# Side-chain replacements in a minibinder against a Bradyrhizobium helicase

A helical lysine of the target lay between two strands of a 64-residue minibinder, placing a positive charge amid largely hydrophobic neighbours. The target was a DEAD/DEAH box helicase family protein from Bradyrhizobium, possibly a single domain of it. Nothing was measured in a laboratory: every structure and outcome came from computational prediction.

Target sequence: MDQPSLFSQSEPPRQFLRPALEVVRTVSVGQIRHVLDQGGPCEMVLLGEVSASPKRSEPTYRLSTGETVVVTARAQVELPTGIDGVLRNLGDGRFKWLRHRRLKAFEEAVAREGWAGVARKQAREWSGQFSFRAEGERSQALRPPQVGALHAVGAHWSLFSQPATVVMPTGTGKTETMLSILAAYDPAPLLVIVPSDPLRAQIARKFTTFGLLRTLEVLAHNVPNPIVGIVSNLNGRSKTTSRAILPWFGLSI

Starting binder: MKEYDFSKQKNNRIIKRTDDGSLITDEEKEEAYKAAKEYVELLIKFNPDFDIDELTVIVDVGKV

Folding the sequences together gives this model.
Amino acid sequence: MDQPSLFSQSEPPRQFLRPALEVVRTVSVGQIRHVLDQGGPCEMVLLGEVSASPKRSEPTYRLSTGETVVVTARAQVELPTGIDGVLRNLGDGRFKWLRHRRLKAFEEAVAREGWAGVARKQAREWSGQFSFRAEGERSQALRPPQVGALHAVGAHWSLFSQPATVVMPTGTGKTETMLSILAAYDPAPLLVIVPSDPLRAQIARKFTTFGLLRTLEVLAHNVPNPIVGIVSNLNGRSKTTSRAILPWFGLSI
Amino acid sequence: MKEYDFSKQKNNRIIKRTDDGSLITDEEKEEAYKAAKEYVELLIKFNPDFDIDELTVIVDVGKV
Repeated sequence: MDQPSLFSQSEPPRQFLRPALEVVRTVSVGQIRHVLDQGGPCEMVLLGEVSASPKRSEPTYRLSTGETVVVTARAQVELPTGIDGVLRNLGDGRFKWLRHRRLKAFEEAVAREGWAGVARKQAREWSGQFSFRAEGERSQALRPPQVGALHAVGAHWSLFSQPATVVMPTGTGKTETMLSILAAYDPAPLLVIVPSDPLRAQIARKFTTFGLLRTLEVLAHNVPNPIVGIVSNLNGRSKTTSRAILPWFGLSI
Repeated sequence: MKEYDFSKQKNNRIIKRTDDGSLITDEEKEEAYKAAKEYVELLIKFNPDFDIDELTVIVDVGKV
């Protein structure tokens, strides 16, 4: 089939694992993965083909994320106009981004403004866009213990010079509380240390989307998501450095 | 390289998060604090003009 129809009613979506959108920076202790999007289970539906070279066209798909992408087996394909990304099919069920509109924009911004400049500019777009709403005004909002913890942190910063201790019972939404600290107070820079790698992965996913904050209507819908730095160390380093998340990624290590 | 000790540091931008009925062992808490200390020491080492008092650190030792 050389020219597939854009009308593909009878074709089921294909399942694949959408790779993360990330930029890897080599640093003295290993690498920082600056994650714009974690990726994950995804569907693609064939749309048609786009000319990727004078002699060949490449299939184009709509992803369940809303992206339009080219899929290729080749190692070098430039991003066509109007296409969000180019995925390389590695032939073993895995895919890799060769190009992506968001990665290009991010790398160009870093080249112009530096890591800290990009991070601060991004955070300014959510400044003033967080509200300390508790449930009971609408069907969805933060729970009272979460709002209480946020205000207690703010009060602590005004009153004391020692570290704060925040005690939250299991099941009271500690992750959304940490996301709210970022969104409401814009702590820059911010370092988050967690007790285990599985918990780090879970929490990092939440930071890359602001979790439920938009669904709870406590964060404005159109603000950008944080770009999250995840540190991996060189072989032979302590596993303790693998537990760090940099939701504000402007620091060097 | 400066040694960073959370028990002695006067920095209110450090937030220690835990739960009231902690299922986290003392060893797990100590490992998390050790990780935070090591990471801050690396930041100081590689950013010699860095003002450590501007850093916010959340050390989350509570379970889900």

The binder's first strand paired with the target strand around A164 and V166, its second paired with target L191 and I193, and its helix lay against target V29 and V231. Each round altered the parent, meaning the best design so far, and was compared with it.

## Round 1: D20L

Binder loop residue D20 only grazed target V167, M168 and P169. In the D20L variant, predicted recognition of the target was poorer than in the parent, which was kept. The variant could not be placed reliably on the target, so no contacts were available to explain the loss.

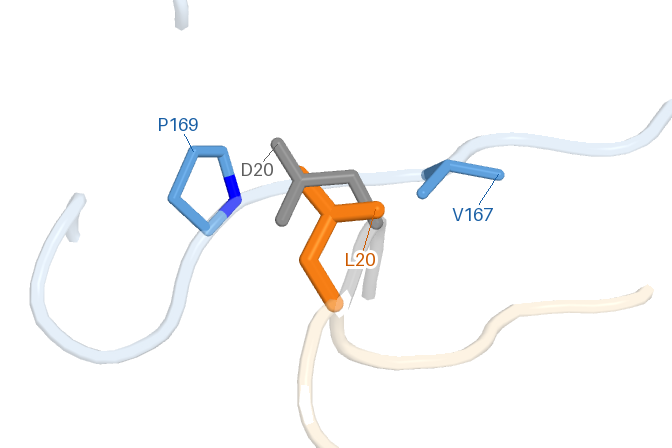
D20L is shown with the old side chain in gray, the new one in orange, and target V167 and P169 in blue. Only one of the repeated predictions is pictured each time, with dashes for its possible hydrogen bonds; the discussion ignores those that don't recur across predictions.

## Round 2: R17E

R17, in the binder's first strand, lay against target V166, M168 and the similarly charged K174, and hydrogen-bonded to the M168 backbone. Once R17E was introduced, the modelled interaction strengthened greatly, and this variant became the parent.

The glutamate touched target T170 and K174 and hydrogen-bonded to the lysine's backbone. The binder shifted, losing some bonds to target W157 and S161 but extending its backbone pairing with A164 and V166. Relief of charge repulsion probably helped the strand settle.

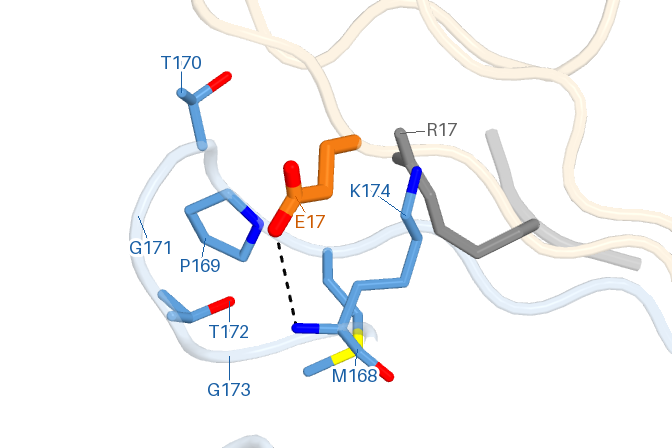
R17E is shown by target M168, T170 and K174, with the old binder overlaid on the new pose.

## Round 3: K10H

Binder loop residue K10 touched target S161 and hydrogen-bonded to the backbone of target W157. The prediction was that K10H weakened binding severely, and the parent stayed.

The histidine merely brushed S161, and the binder moved, giving up its recently gained backbone bonds to target A164 and V166. The ring may have fitted this loop poorly and disturbed the adjoining strand.

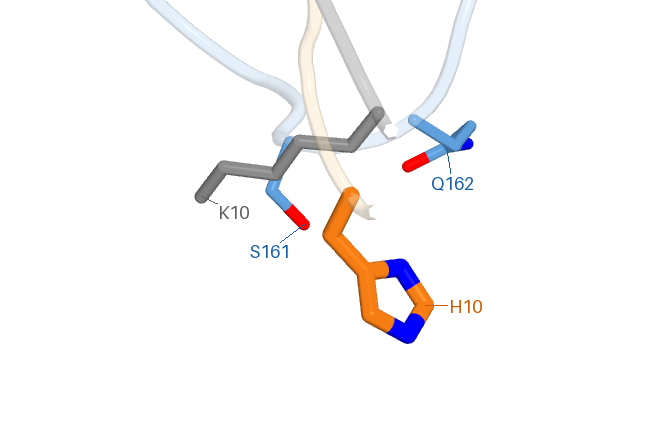
K10H is shown near target S161 and Q162, with the old binder overlaid on the new pose.

## Round 4: I15V

I15, in the binder's first strand, nestled against target V166, K174 and M178. In the I15V variant, computed recognition was far poorer than in the parent, so isoleucine remained.

The valine touched target W157 instead, and the shifted binder lost backbone bonds to target A164, V166 and M168. Valine is only one carbon smaller, but that extra reach apparently helped hold the strand in place.

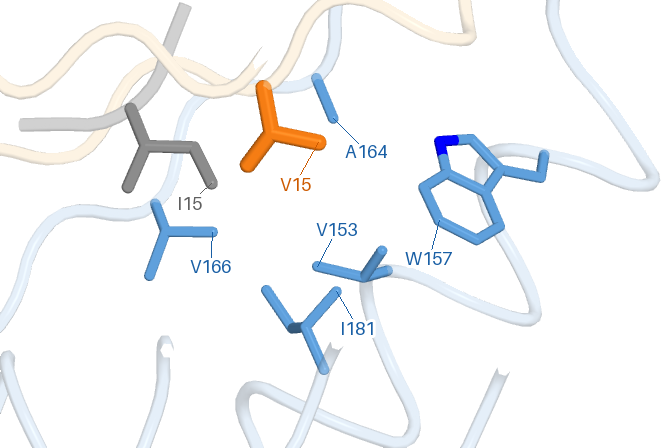
I15V is shown with target V153, W157 and V166, the old binder superimposed on the new pose.

## Round 5: S7K+F46L

Binder loop residue S7 skimmed target S161, Q162 and P163, while F46 in the binder's helix rested on target S28, S252 and I253. Once S7K+F46L was introduced, the predicted interaction strengthened, and both replacements were carried forward.

K7 hardly reached target P163, whereas L46 met target V27, Q31 and I32 and bonded through its backbone to target R25. Binder E38 also gained a hydrogen bond to target N233. A better-seated helix was a plausible cause, but neither replacement was tested alone.

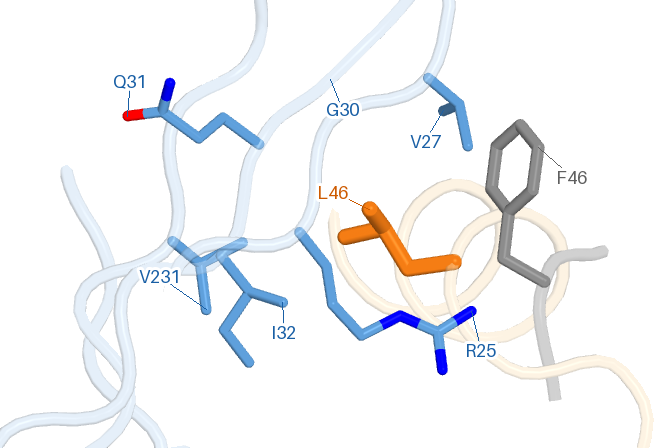
F46L is shown among target R25, V27, Q31 and I32, the old binder superimposed on the new pose.

## Round 6: N47T

N47, in the loop after the binder's helix, leaned on target W115. N47T was expected to leave binding essentially unchanged, and it was not adopted. Threonine still touched W115, suggesting that either small polar residue could serve. A new salt bridge between binder E17 and target K174 brought no evident net benefit.

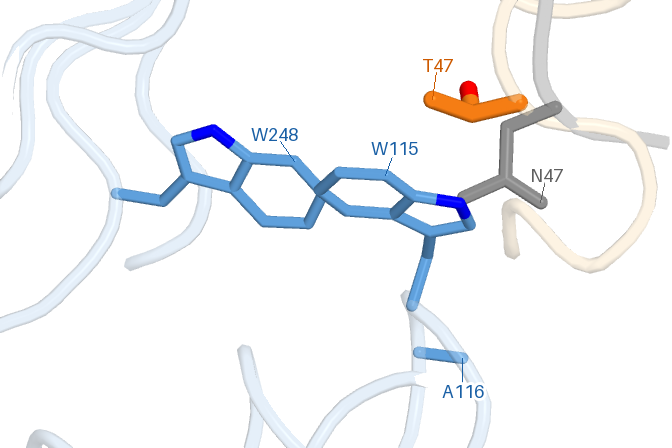
N47T is shown beside target W115, A116 and W248.

## Round 7: I24V+V57I

Binder loop residue I24 contacted target T165 and V167, and V57 in the binder's second strand contacted target L191. In the I24V+V57I variant, predicted recognition was about equal to that of the parent, which was retained.

V24 lost V167, while I57 added target I193. These small hydrophobic changes may have cancelled, or each may have mattered little.

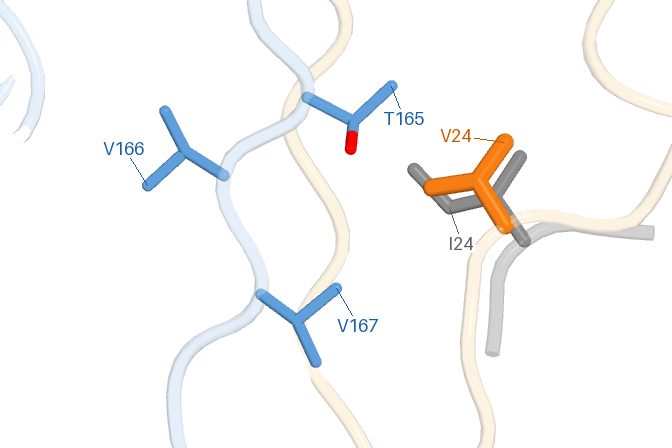
I24V is shown against target T165, V166 and V167.

## Round 8: K10G

Binder K10 now touched target Q162 as well as S161 and still bonded to the W157 backbone. Once K10G was introduced, the modelled interaction persisted almost unaltered, and the parent stayed.

Glycine formed a backbone hydrogen bond with target S161. Since the lysine side chain appeared dispensable here, the earlier K10H penalty probably reflected something about histidine, although the two rounds had different parents.

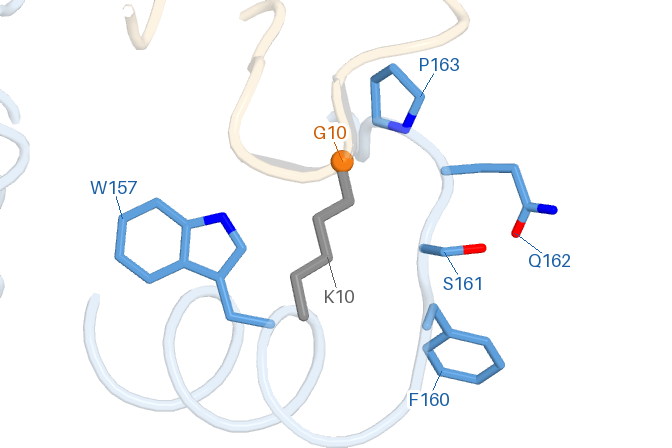
K10G is shown near target W157, S161 and Q162.

## Round 9: L42F

L42, on the binder's helix, sat against target V29, V231 and N233. The prediction was that L42F left binding much as it was, so leucine was kept.

The ring additionally reached target G30 and S232, but binder E38, L43 and L46 lost contacts with target N233, V231 and Q31, respectively. The added bulk seemed to gain surface at its neighbours' expense.

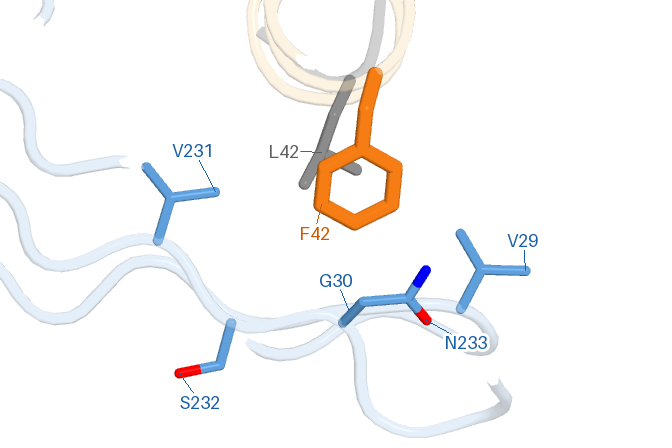
L42F is shown with target V29, G30, V231, S232 and N233.

## Round 10: F50S

Binder loop residue F50 lay on target P189 and L246. In the F50S variant, computed recognition roughly matched that of the parent, which remained in place.

Serine made no lasting target contact, while binder Y39 and V57 picked up target N233 and I193, respectively. Either the ring contributed little or these adjustments compensated for it.

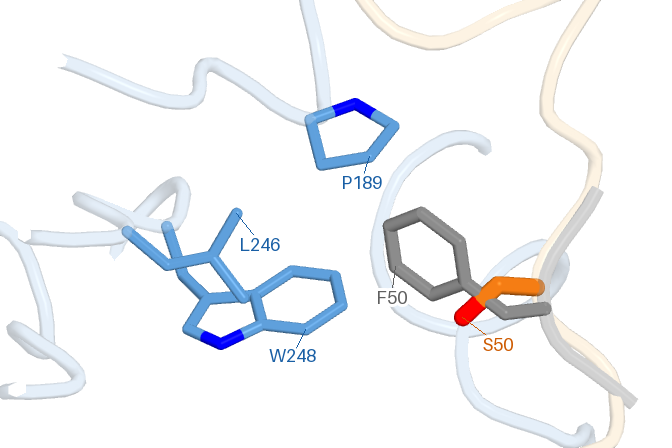
F50S is shown beside target P189, L246 and W248.

## Round 11: I14Y+S22F

I14, in the binder's first strand, paired through its backbone with target A164 and V166, and binder loop residue S22 grazed target V167. Once I14Y+S22F was introduced, the predicted interaction weakened, and both replacements were dropped.

Y14 kept the pairing and added target T165, while F22 still scarcely reached V167. Some contacts formed elsewhere, but binder K10 lost target Q162 and binder N11 lost target W157. Disturbance of that binder loop may have outweighed the gains, though neither replacement could be singled out.

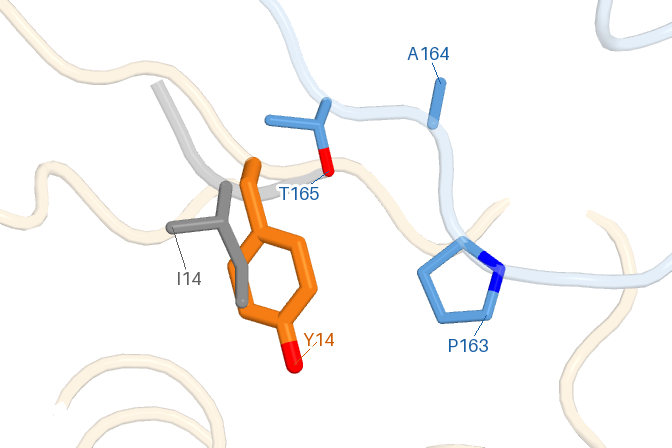
I14Y is shown alongside target P163, A164 and T165.

## Round 12: E17L

Binder E17 touched target T170 and K174 and hydrogen-bonded to the K174 backbone. E17L was predicted to weaken binding sharply, so glutamate stayed.

Leucine lay against target V166 and M178 instead, and binder F6 and K10 lost contacts. Avoiding a positive charge was apparently only part of what this position needed. The carboxylate probably mattered in itself, since it can accept a backbone hydrogen bond and complement a nearby lysine.

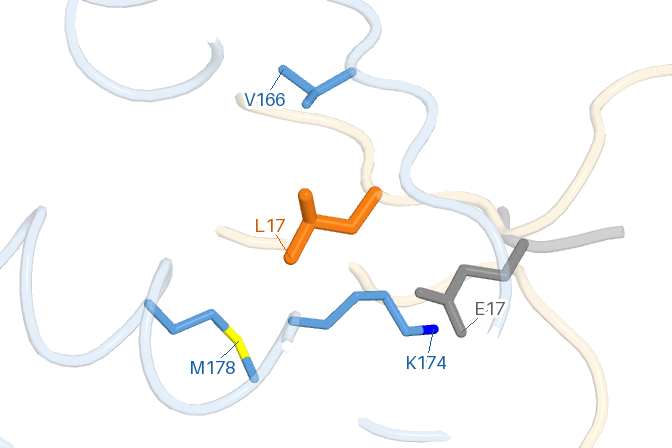
E17L is shown with target V166, K174 and M178, the old binder overlaid on the new pose.

## Round 13: R13L

R13, in the binder's first strand, contacted target V153, W157 and A164 and hydrogen-bonded to the V153 backbone. In the R13L variant, predicted recognition was improved, and it became the new parent.

Leucine gave up that bond and the W157 contact, kept V153 and A164, and added target T165 and V166. Binder T56 now reached W157. This mostly nonpolar patch likely suited a compact hydrophobic side chain better than a long, charged one.

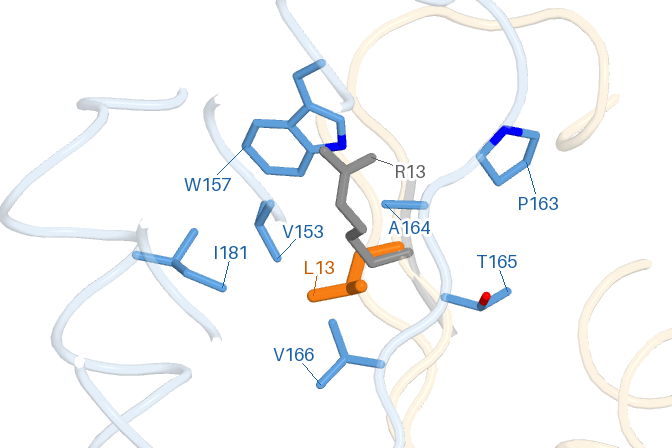
R13L is shown among target V153, W157, A164, T165 and V166.

## Round 14: I58M

I58, in the binder's second strand, touched target M178, I181 and L190 while its backbone paired with target L191 and I193. Once I58M was introduced, the computed interaction held at about the same strength, and the parent was kept.

Methionine preserved the pairing and exchanged I181 for target V192, suggesting that this pocket accepted more than one hydrophobic shape.

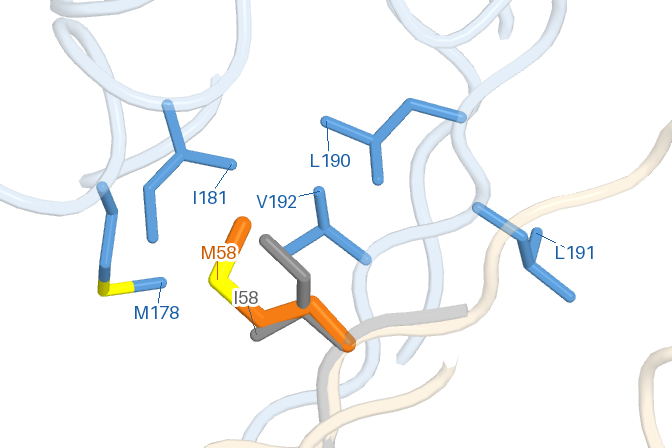
I58M is shown with target M178, I181, L190 and V192.

## Round 15: A35V

A35, on the binder's helix, made only glancing contact with target I193, T240 and S242. A35V was expected to make little difference to binding and was not carried forward.

Valine settled against I193, but binder E38 lost target S238 and binder Y39 lost its packing against S242. As with L42F, a local gain was plausibly offset nearby.

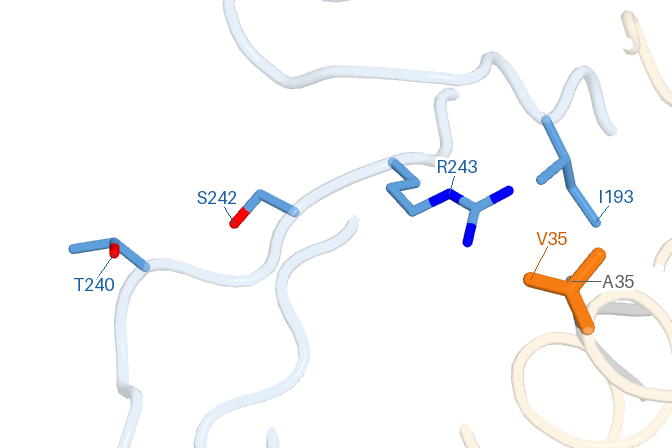
A35V is shown near target I193, T240, S242 and R243.

## Round 16: I24V+Y39D

Binder I24 still touched target T165 and V167. Y39, on the binder's helix, spread across target I193, V231, S242, R243 and A244 and bonded to the S242 backbone. In the I24V+Y39D variant, predicted recognition was about level with the parent's, and neither replacement was adopted.

V24 kept only T165 and D39 only I193, while binder E38 lost its hydrogen bonds to target N233 and S238. Binder N47 and V57 gained target R25 and I193, respectively, but the contacts did not readily explain why so much loss was tolerated.

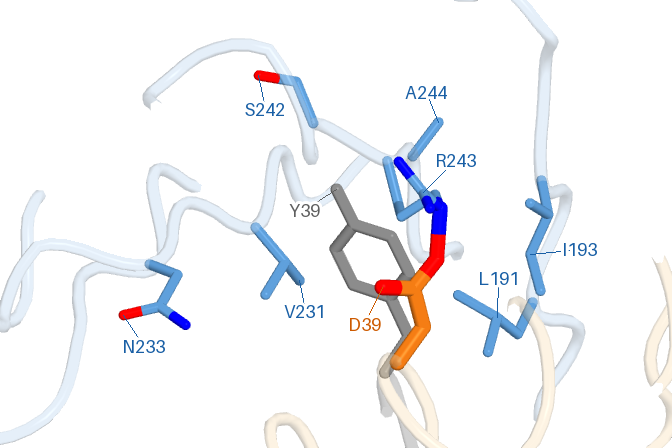
Y39D is shown with target I193, V231, S242, R243 and A244.

## The resulting design: S7K+R13L+R17E+F46L

The best design was the variant from round 13. Its predicted binding ranked far above that of the starting binder, and its interface was modelled with confidence.

Final binder: MKEYDFKKQKNNLIIKETDDGSLITDEEKEEAYKAAKEYVELLIKLNPDFDIDELTVIVDVGKV

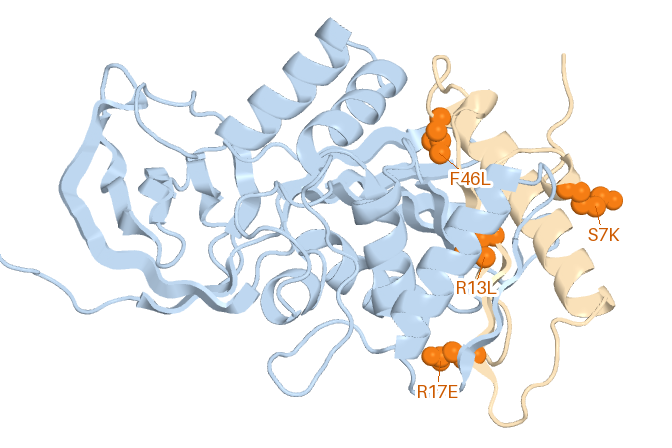
The whole final complex is shown with the target in pale blue, the binder in pale orange, and the side chains that differ from the start as orange spheres.

## What this target wants from a binder

The predictions favored two binder strands paired with the target's backbone, one along target A164 to T170 and the other along P189 to I193. The clearest side-chain preferences lay in the binder's first strand: leucine at 13 for the patch around target V153, isoleucine at 15 to reach target V166 and M178, and glutamate at 17 beside target K174. In the second strand, binder position 58 accepted isoleucine or methionine, and binder D60, which was never varied, formed a salt bridge with the same lysine.

On the binder's helix, leucine at 46 was favored, though only tested together with lysine at 7. Extra bulk at binder positions 35 and 42 brought no predicted gain, and variants lacking the ring at 39 or 50 held level.

The predictions argued against arginine or leucine at binder position 17, valine at 15, histidine at 10, leucine at 20, and the combination of tyrosine at 14 with phenylalanine at 22. Overall, they favored a well-seated first strand with matching charge and hydrophobicity over simply adding contact area.